The target is UPF0102 protein AL1_13060, from Rikenellaceae.

Target sequence: MTAAAETGRAGERAATEYLRRAGYEICALNWRQGRYELDIVACREGVLHFVEVKTRRSGSLTPPEAAATQRKFRALSRAAACYLRTVGWEGEVQFDLAAAEAAADGSVRVELIENALEYNW

Starting binder sequence: MSEKEKEEERESRKGLAKAMKQVLEIEEKGKSPEDLEKLLKTKDFKENYDKMSEEQKKAFRKLMLNIE

The predicted pose of the binder on its target:
């Protein structure tokens, strides 16, 4: 298990807990169907949220990886559409980013950025 | 936020969801550029797409349609 993988799992757990405390119902965690993968699918007030988790260590300055990020978001879009079809969802959808910051002491802070598809992708 | 603005956001999010499913269906059925072009010209797709905000349209073109 790499340090990056352990950090990523901690971020996902913290984001899940954050969403539960904020009143979201967790519909799926680490959802997979074939090549499709989704970090967190959550519902609140009739809106289905596809929440991508990005975890960083405190003090890290990681340059943007635009091409790799774009490929990831294209895959996320397909996975979300597959999920919608699979569960028969015909209502509202939203794409959010859970920005998780992992501190050296093992604590993780989470910021939920709603509608991240419109501004960060 | 006014009731009108809330309704516009709801319609935008519903349009996004519907358009995403429409494109995925074409892709999974052995998509071709011709099949995608046919979808983009349909009234149903245009209605879903036109409900989107400008930022959603930009992201949709980039991510779902592979158009910059």
């Amino acid at each position: 298990m790499t340090a990056a993988a352990e950090t990523g799992r901690a971020g996902e757990r913290a984001a899940t807990e954050y969403l539960r405390r904020a009143g979201y119902e967790i519909c799926a965690l680490n959802w997979r169907q074939g090549r499709y993968e989704l970090d967190i699918v959550a519902c609140r007030e009739g809106v289905l949220h596809f929440v991508e988790v990005k975890t960083r260590r405190s003090g890290s300055l990681t340059p943007p990886e635009a091409a790799a990020t774009q490929r990831k978001f294209r895959a996320l879009s397909r996975a979300a559409a597959c999920y919608l079809r699979t569960v028969g969802w015909e209502g509202e959808v939203q794409f959010d980013l859970a920005a998780a910051e992992a501190a050296a002491d093992g604590s993780v802070r989470v910021e939920l950025i709603e509608n991240a598809l419109e501004y960060n992708w | 936020m006014s009731e009108k603005e809330k309704e516009e956001e709801r319609e935008s999010r519903k349009g996004l969801a519907k358009a995403m499913k429409q494109v995925l269906e074409i892709e999974e059925k052995g998509k071709s550029p011709e099949d995608l072009e046919k979808l983009l010209k349909t009234k149903d797709f245009k209605e879903n797409y036109d409900k989107m905000s400008e930022e959603q349209k930009k992201a949709f073109r980039k991510l779902m349609l592979n158009i910059e």

Every structure and binding outcome here is a computed prediction, not a measurement.

## Candidate 1: E28G/Q56E

What does E28G/Q56E do to the starting binder, our first baseline?

Prediction: It is expected to be a much weaker binder. In the baseline, Glu28 on helix 1 hydrogen-bonds to target Tyr36 and forms a salt bridge with target Arg85, while Gln56 on helix 4 hydrogen-bonds to target Glu118. Glycine removes the first side chain, and glutamate at 56 may repel that target acid. No reliable complex emerges, and either substitution could be responsible.

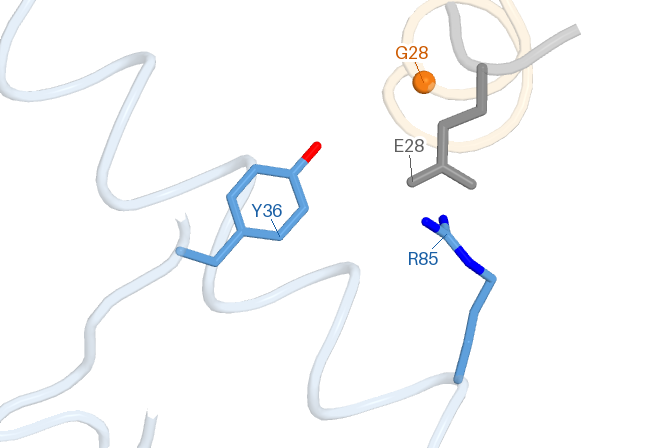
E28G beside target Tyr36 and Arg85, with the old side chain in gray, the new residue in orange and the target's residues in blue. Each close-up shows one of several predicted models, with close polar atoms joined by dashes; the text goes by what most predictions agree on, which may be fewer bonds.

## Candidate 2: R10E/E28W

How does the binder respond to R10E/E28W, both on helix 1?

Prediction: A much weaker binder is expected, with no dependable placement on the target. Binder Arg10 normally rests against target Glu92, so reversing its charge probably brings repulsion. Tryptophan at 28 adds bulk and cannot form the salt bridge to target Arg85. The two effects cannot be separated.

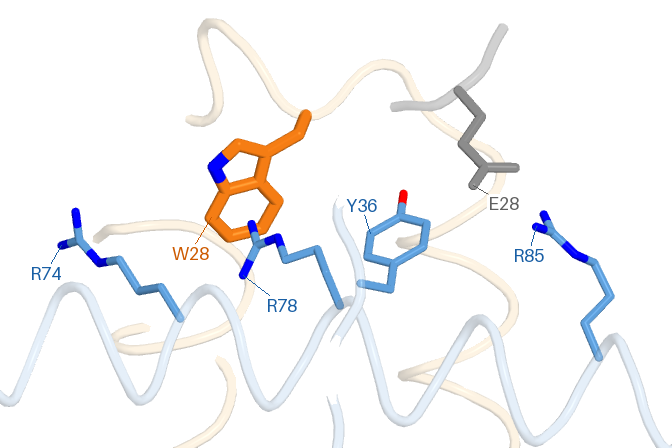
E28W overlaid on the baseline pose, near target Tyr36, Arg74, Arg78 and Arg85.

## Candidate 3: K21R/S53H

What about K21R/S53H, in helix 1 and a loop?

Prediction: This is expected to be a weaker binder. Arg21, like the lysine before it, lies against target Leu84 and hydrogen-bonds to the backbone of target Trp89. Position 53 has no lasting contact either way. Binder Glu9 now sits near target Glu118, a possible source of repulsion, but contacts at the substituted sites do not explain the decline.

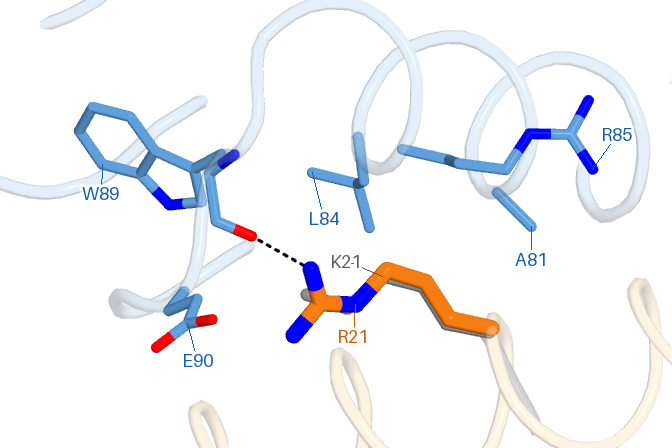
K21R among target Ala81, Leu84, Arg85, Trp89 and Glu90.

## Candidate 4: L16G/K21L

What follows from L16G/K21L in helix 1?

Prediction: The pair is expected to give a much weaker binder, and its position on the target becomes uncertain. Glycine removes the side chain that covered target Val93 and may loosen the helix. Leucine at 21 lacks the amino group that lysine can offer to the backbone of target Trp89. Either loss could matter.

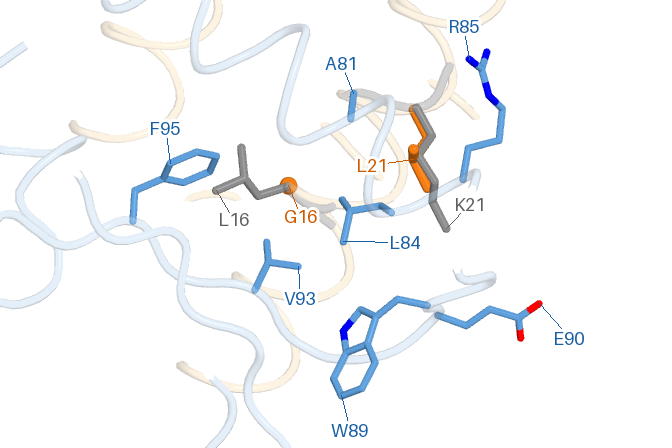
L16G/K21L overlaid on the baseline pose, with target residues including Leu84, Trp89, Val93 and Phe95.

## Candidate 5: M64W

How does M64W on helix 4 fare?

Prediction: It is expected to be a stronger binder. Binder Met64 touches target Ser77 and makes a backbone hydrogen bond to target Arg78. Tryptophan instead hydrogen-bonds to Ser77 and spreads across the target's Ser77, Arg78 and Ala81. Its broad ring probably covers this stretch of target helix more fully. This becomes the baseline.

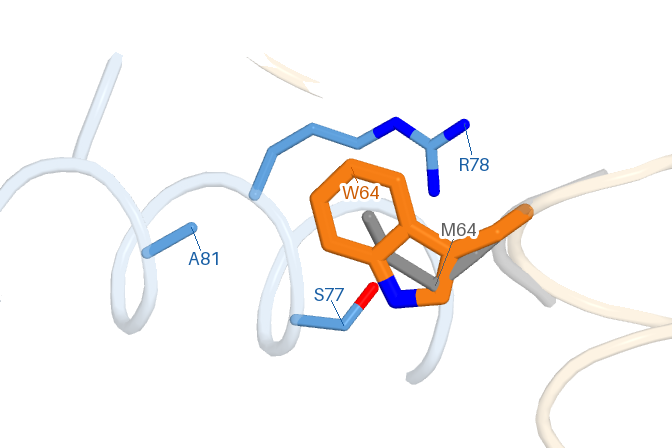
M64W beside target Ser77, Arg78 and Ala81.

## Candidate 6: R13L

What is the effect of R13L on helix 1?

Prediction: A weaker binder is expected. Binder Arg13 lies along target Glu92 and Val93 and forms a salt bridge with the glutamate. Leucine still touches Glu92 but loses both the charge pairing and the valine, which likely explains the cost. Elsewhere, binder Lys14 lets go of target Glu92, and binder Gln56 of target Glu118.

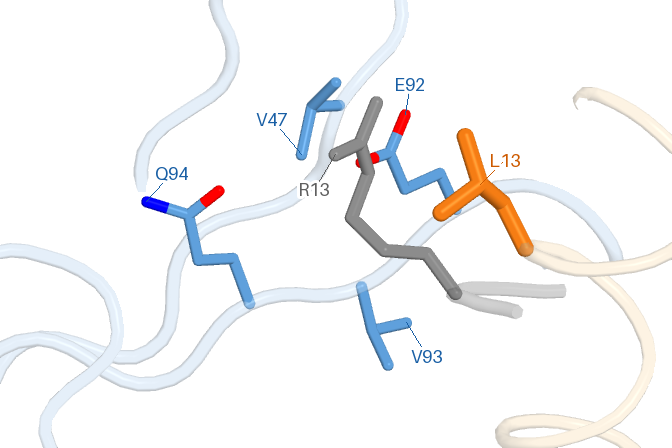
R13L with target Val47, Glu92, Val93 and Gln94.

## Candidate 7: A59S

Does A59S on helix 4 make a difference?

Prediction: This is expected to be a comparable binder. Binder Ala59 only grazes target Leu117, and serine brushes both it and target Glu118, so there seems to be room for a hydroxyl. Binder Trp64 loses its hydrogen bond to target Ser77, hinting that the ring's packing matters more than that bond. The baseline keeps alanine.

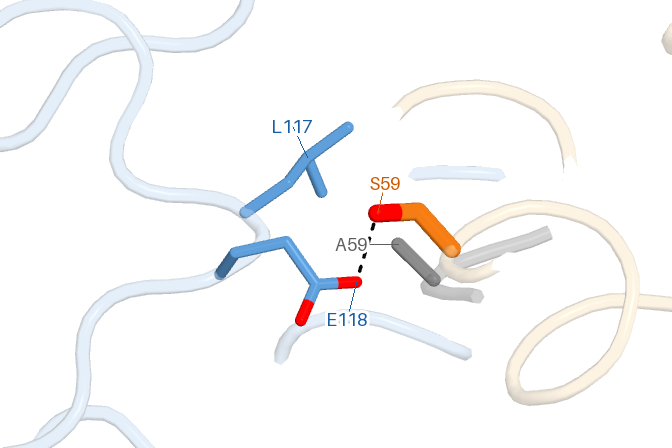
A59S near target Leu117 and Glu118.

## Candidate 8: E25N

Where does E25N, on helix 1, lead?

Prediction: The binder is expected to be about as strong as the baseline. Binder Glu25 has no regular partner on the target, whereas asparagine hydrogen-bonds to target Arg85. Binder Lys62 also gains contact with target Trp121, while binder Trp64 again loses its bond to target Ser77. The new contacts bring no clear net gain, and E25N is not kept.

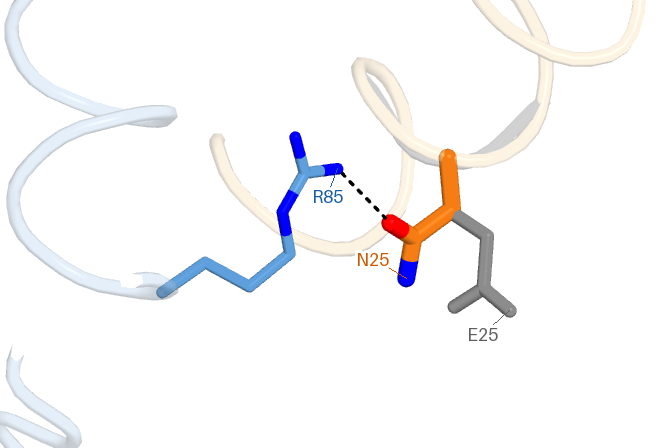
E25N beside target Arg85.

## Candidate 9: R10M/E28Q

What happens when R10M/E28Q removes two charges from helix 1?

Prediction: The result is expected to be a weaker binder. Met10 preserves the contact with target Glu92, and Gln28 hydrogen-bonds to target Tyr36 and Arg85, but the salt bridge to Arg85 is gone. Lost charge attraction at either site is a plausible cause, even though binder Lys21 gains a salt bridge with target Glu90.

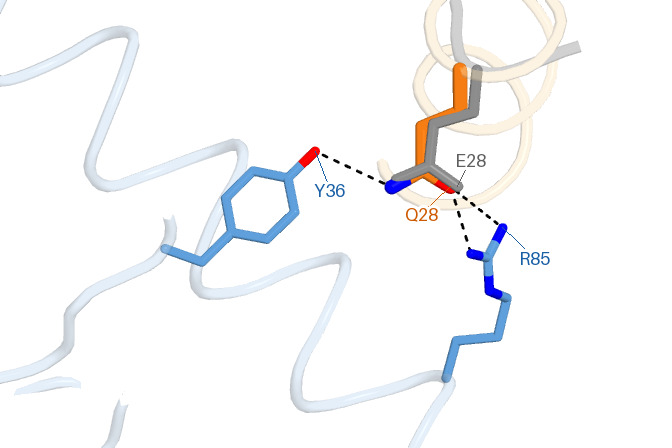
E28Q with target Tyr36 and Arg85.

## Candidate 10: E8A

How does E8A on helix 1 compare with the baseline?

Prediction: A stronger binder is expected. Neither glutamate nor alanine at position 8 makes sustained contact with the target, so the benefit appears indirect. Alanine favors helices, and removing a negative charge may ease the approach to the target's acidic Glu90 and Glu92. Binder Lys21 gains a salt bridge with Glu90, though that also appears in candidate 9. E8A joins M64W in the baseline.

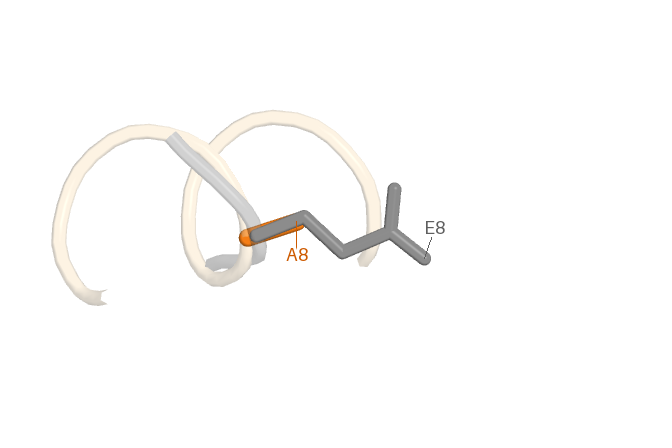
E8A, with no target residue close enough to be drawn.

## Candidate 11: K14R/E68Q

What comes of K14R/E68Q, in helix 1 and at the binder's C-terminus?

Prediction: This is expected to be a stronger binder. Binder Lys14 touches target Gly91 and Glu92, while arginine gives up the former and forms a salt bridge with the latter. Position 68 has no persistent contact before or after. Arginine's broad charged tip suits a carboxylate, but the gain cannot be assigned to either substitution alone. Both are carried forward.

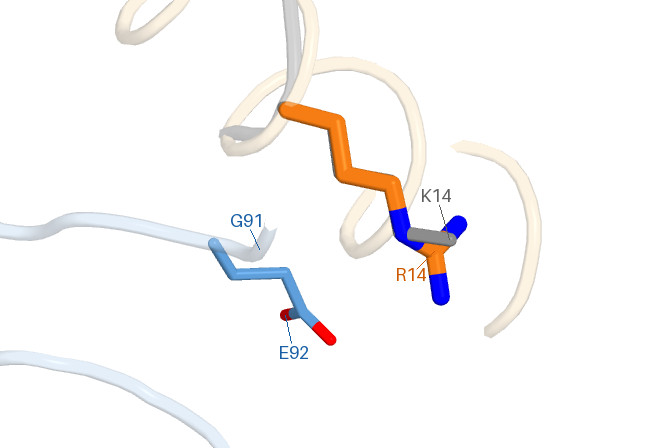
K14R beside target Gly91 and Glu92.

## Candidate 12: A59S

What does A59S do on the current baseline?

Prediction: This time it is expected to give a much weaker binder. Binder Ala59 now sits against target Trp121. Serine retains that contact and adds a hydrogen bond to the backbone of target Glu118, but binder Glu55 loses touch with Glu118, and binder Arg14 loses its salt bridge to target Glu92. Helix 4 may now be seated more snugly than in candidate 7, leaving less room for a hydroxyl.

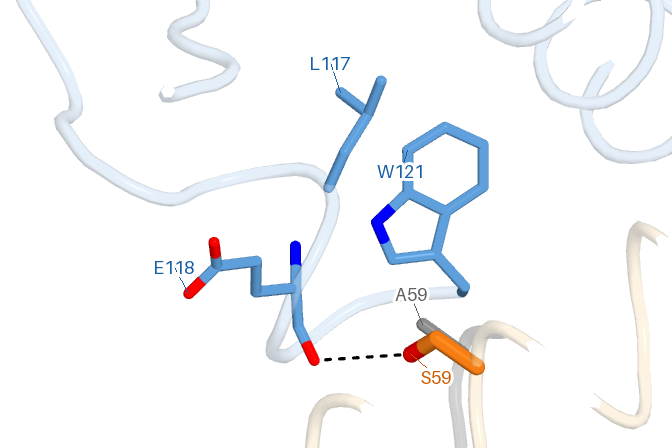
A59S with target Leu117, Glu118 and Trp121.

## Candidate 13: E27W

How does E27W on helix 1 play out?

Prediction: A much weaker binder is expected, and no convincing bound arrangement is found. Binder Glu27 forms a salt bridge with target Arg78, a residue that binder Leu24, Leu63 and Trp64 also engage. Tryptophan removes the complementary charge and may crowd this meeting point of the two binder helices.

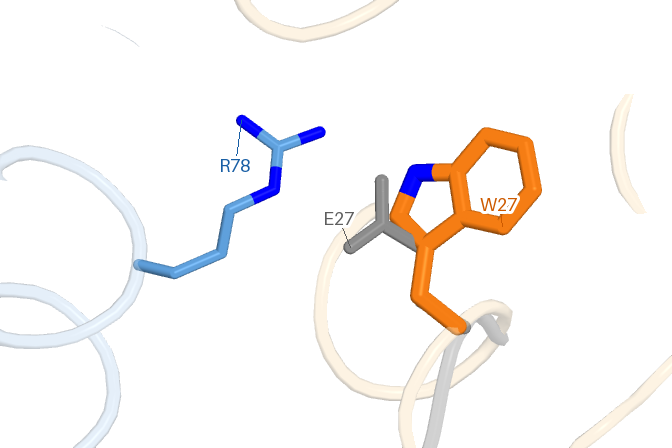
E27W overlaid on the baseline pose, beside target Arg78.

## Candidate 14: L24E/E28D

What if helix 1 carries L24E/E28D?

Prediction: It is expected to be a much weaker binder. Binder Leu24 nestles against target Arg78, Ala81 and Cys82. Glutamate there loses Arg78 and bonds to target Tyr36 and Arg85, while the shorter Asp28 keeps its salt bridge to Arg85 but loses Tyr36. Placing a charge on a largely nonpolar patch probably costs more than the new bonds repay, although E28D may contribute.

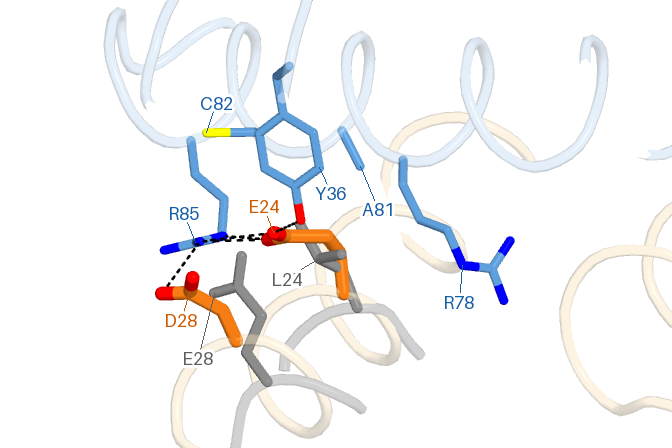
L24E/E28D among target Tyr36, Arg78, Ala81, Cys82 and Arg85.

## Candidate 15: R13K/L63I

What results from R13K/L63I, on helices 1 and 4?

Prediction: The pair is expected to make a weaker binder. Lys13 hydrogen-bonds to target Gln94 but loses arginine's salt bridge to target Glu92 and its contact with target Val93. Ile63 keeps leucine's packing against target Phe73, Arg74 and Trp121, adding a backbone hydrogen bond to Arg74. The losses at 13 echo candidate 6, making it the likelier cause without ruling out L63I.

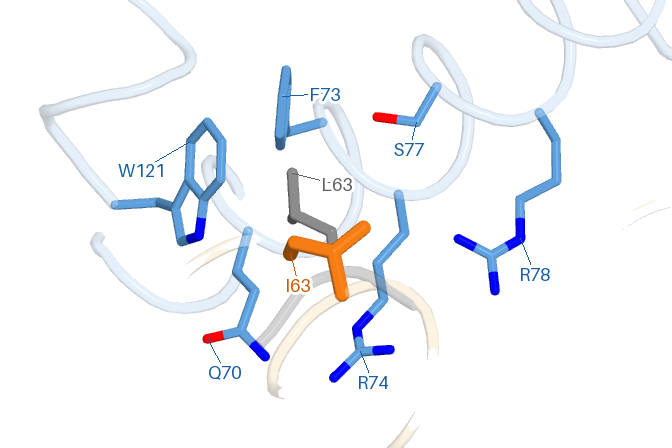
L63I with target residues including Phe73, Arg74, Arg78 and Trp121.

## Candidate 16: E25S

Does E25S on helix 1 change the outlook?

Prediction: A binder of similar strength is expected. Neither glutamate nor serine holds a consistent contact with the target. Together with E25N, this suggests that position 25 tolerates different polar side chains. The baseline stays as it is.

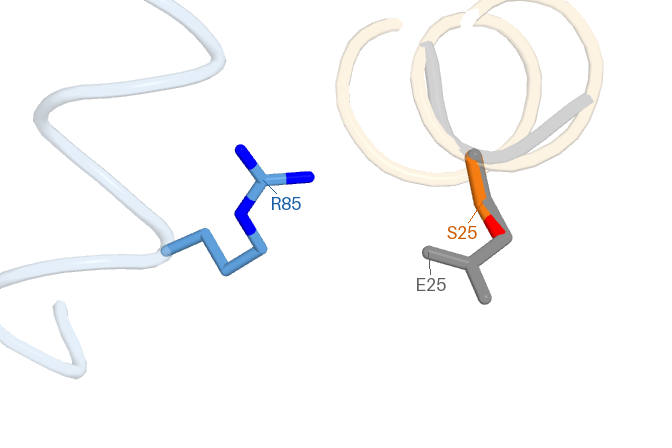
E25S near target Arg85.

## Candidate 17: L24V

How does the binder fare with L24V on helix 1?

Prediction: It is expected to be a much weaker binder. Leucine spans target Arg78, Ala81 and Cys82, whereas valine reaches only Ala81. Binder Met20 picks up target Ala80 and Ala81, and binder Arg13 picks up target Val47, without making up the difference. Being hydrophobic seems insufficient here, as valine is shorter and less suited to a helix.

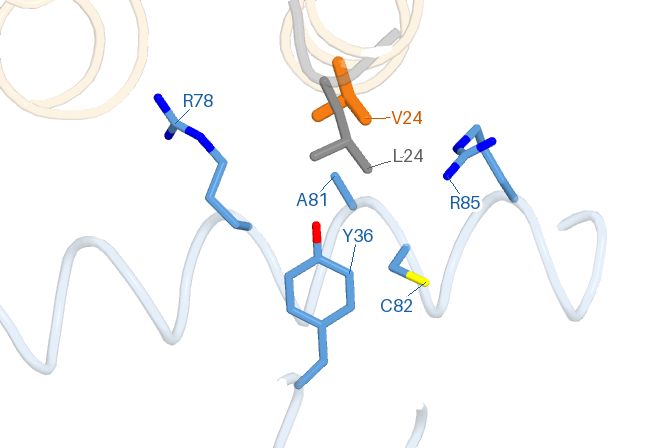
L24V with target Tyr36, Arg78, Ala81, Cys82 and Arg85.

## Candidate 18: N66Y

What does N66Y do in the loop after helix 4?

Prediction: A much weaker binder is expected. Binder Asn66 hydrogen-bonds to target Arg74, while tyrosine simply leans against it. A compact hydrogen-bond acceptor seems to suit this arginine better than a large ring does.

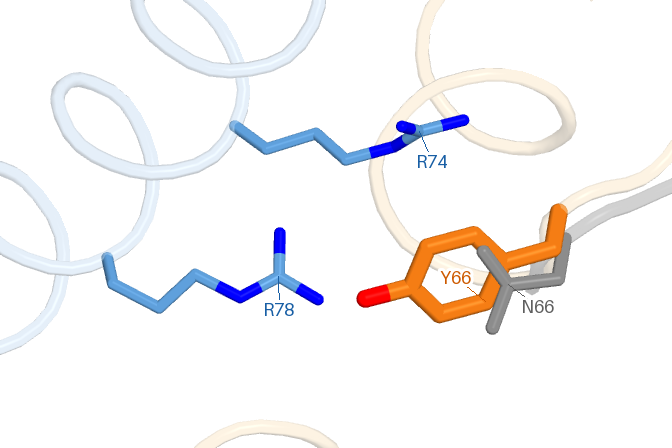
N66Y beside target Arg74 and Arg78.

## Candidate 19: A17G

What is the outcome of A17G, midway along helix 1?

Prediction: This is expected to be a stronger binder. Binder Ala17 presses on target Val93, while glycine only skims it and target Leu84. Meanwhile, binder Arg13 gains a backbone-to-backbone hydrogen bond with Val93, and binder Arg14 reaches target Gly91. Glycine usually destabilizes helices, but dropping the methyl group may let this one settle closer to the target's strand. A17G is kept.

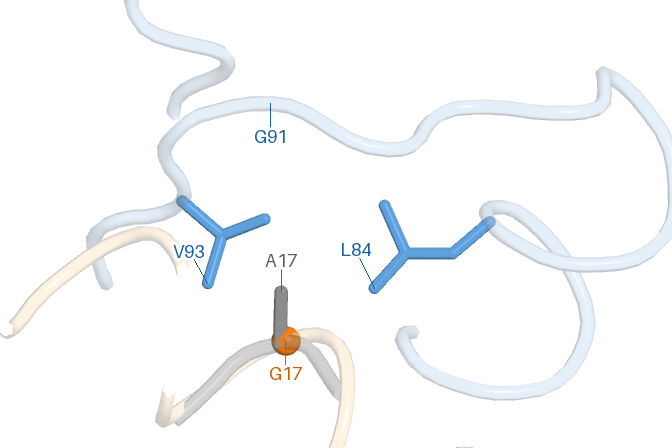
A17G near target Leu84, Gly91 and Val93.

## What this target wants from a binder

The best design overall is candidate 19, which carries E8A/K14R/A17G/M64W/E68Q. It is expected to be a much stronger binder than the starting design, and its interface is predicted with confidence.

Final binder sequence: MSEKEKEAERESRRGLGKAMKQVLEIEEKGKSPEDLEKLLKTKDFKENYDKMSEEQKKAFRKLWLNIQ

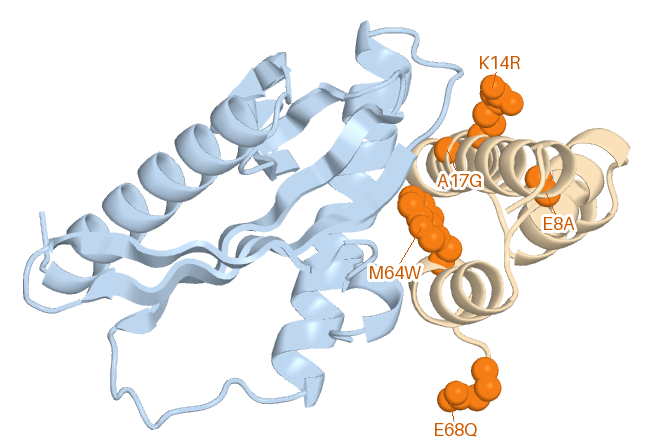
The final complex, with the target in pale blue, the binder in pale orange and the side chains that differ from the start as orange spheres.

Along the early part of helix 1, the predictions favor arginines at 10, 13 and 14, facing target Glu92. The evidence is clearest for Arg13, since the other two positions change only in pairs and Arg14's salt bridge is absent from the final complex. Glycine is preferred to alanine at 17, and alanine to glutamate at 8, off the interface. Binder Leu16 and Met20 supply hydrophobic contact with target Phe95, while binder Lys21 links to target Trp89 and Glu90.

Farther along, the predictions favor leucine at 24 against target Arg78, Ala81 and Cys82, with glutamates at 27 and 28 pairing with target Arg78 and Arg85. Support for Glu28 comes only from paired substitutions, and neighboring position 25 appears tolerant.

On helix 4 and beyond, they favor a small, nonpolar alanine at 59, leucine at 63 against target Phe73 and Trp121, a broad tryptophan at 64 across the target helix, and asparagine at 66 to hydrogen-bond with target Arg74.

The predictions argue against giving up the salt bridges at 13, 27 and 28, shortening or charging position 24, placing bulky aromatics at 27 or 66, and adding a hydroxyl at 59 once it sits against target Trp121.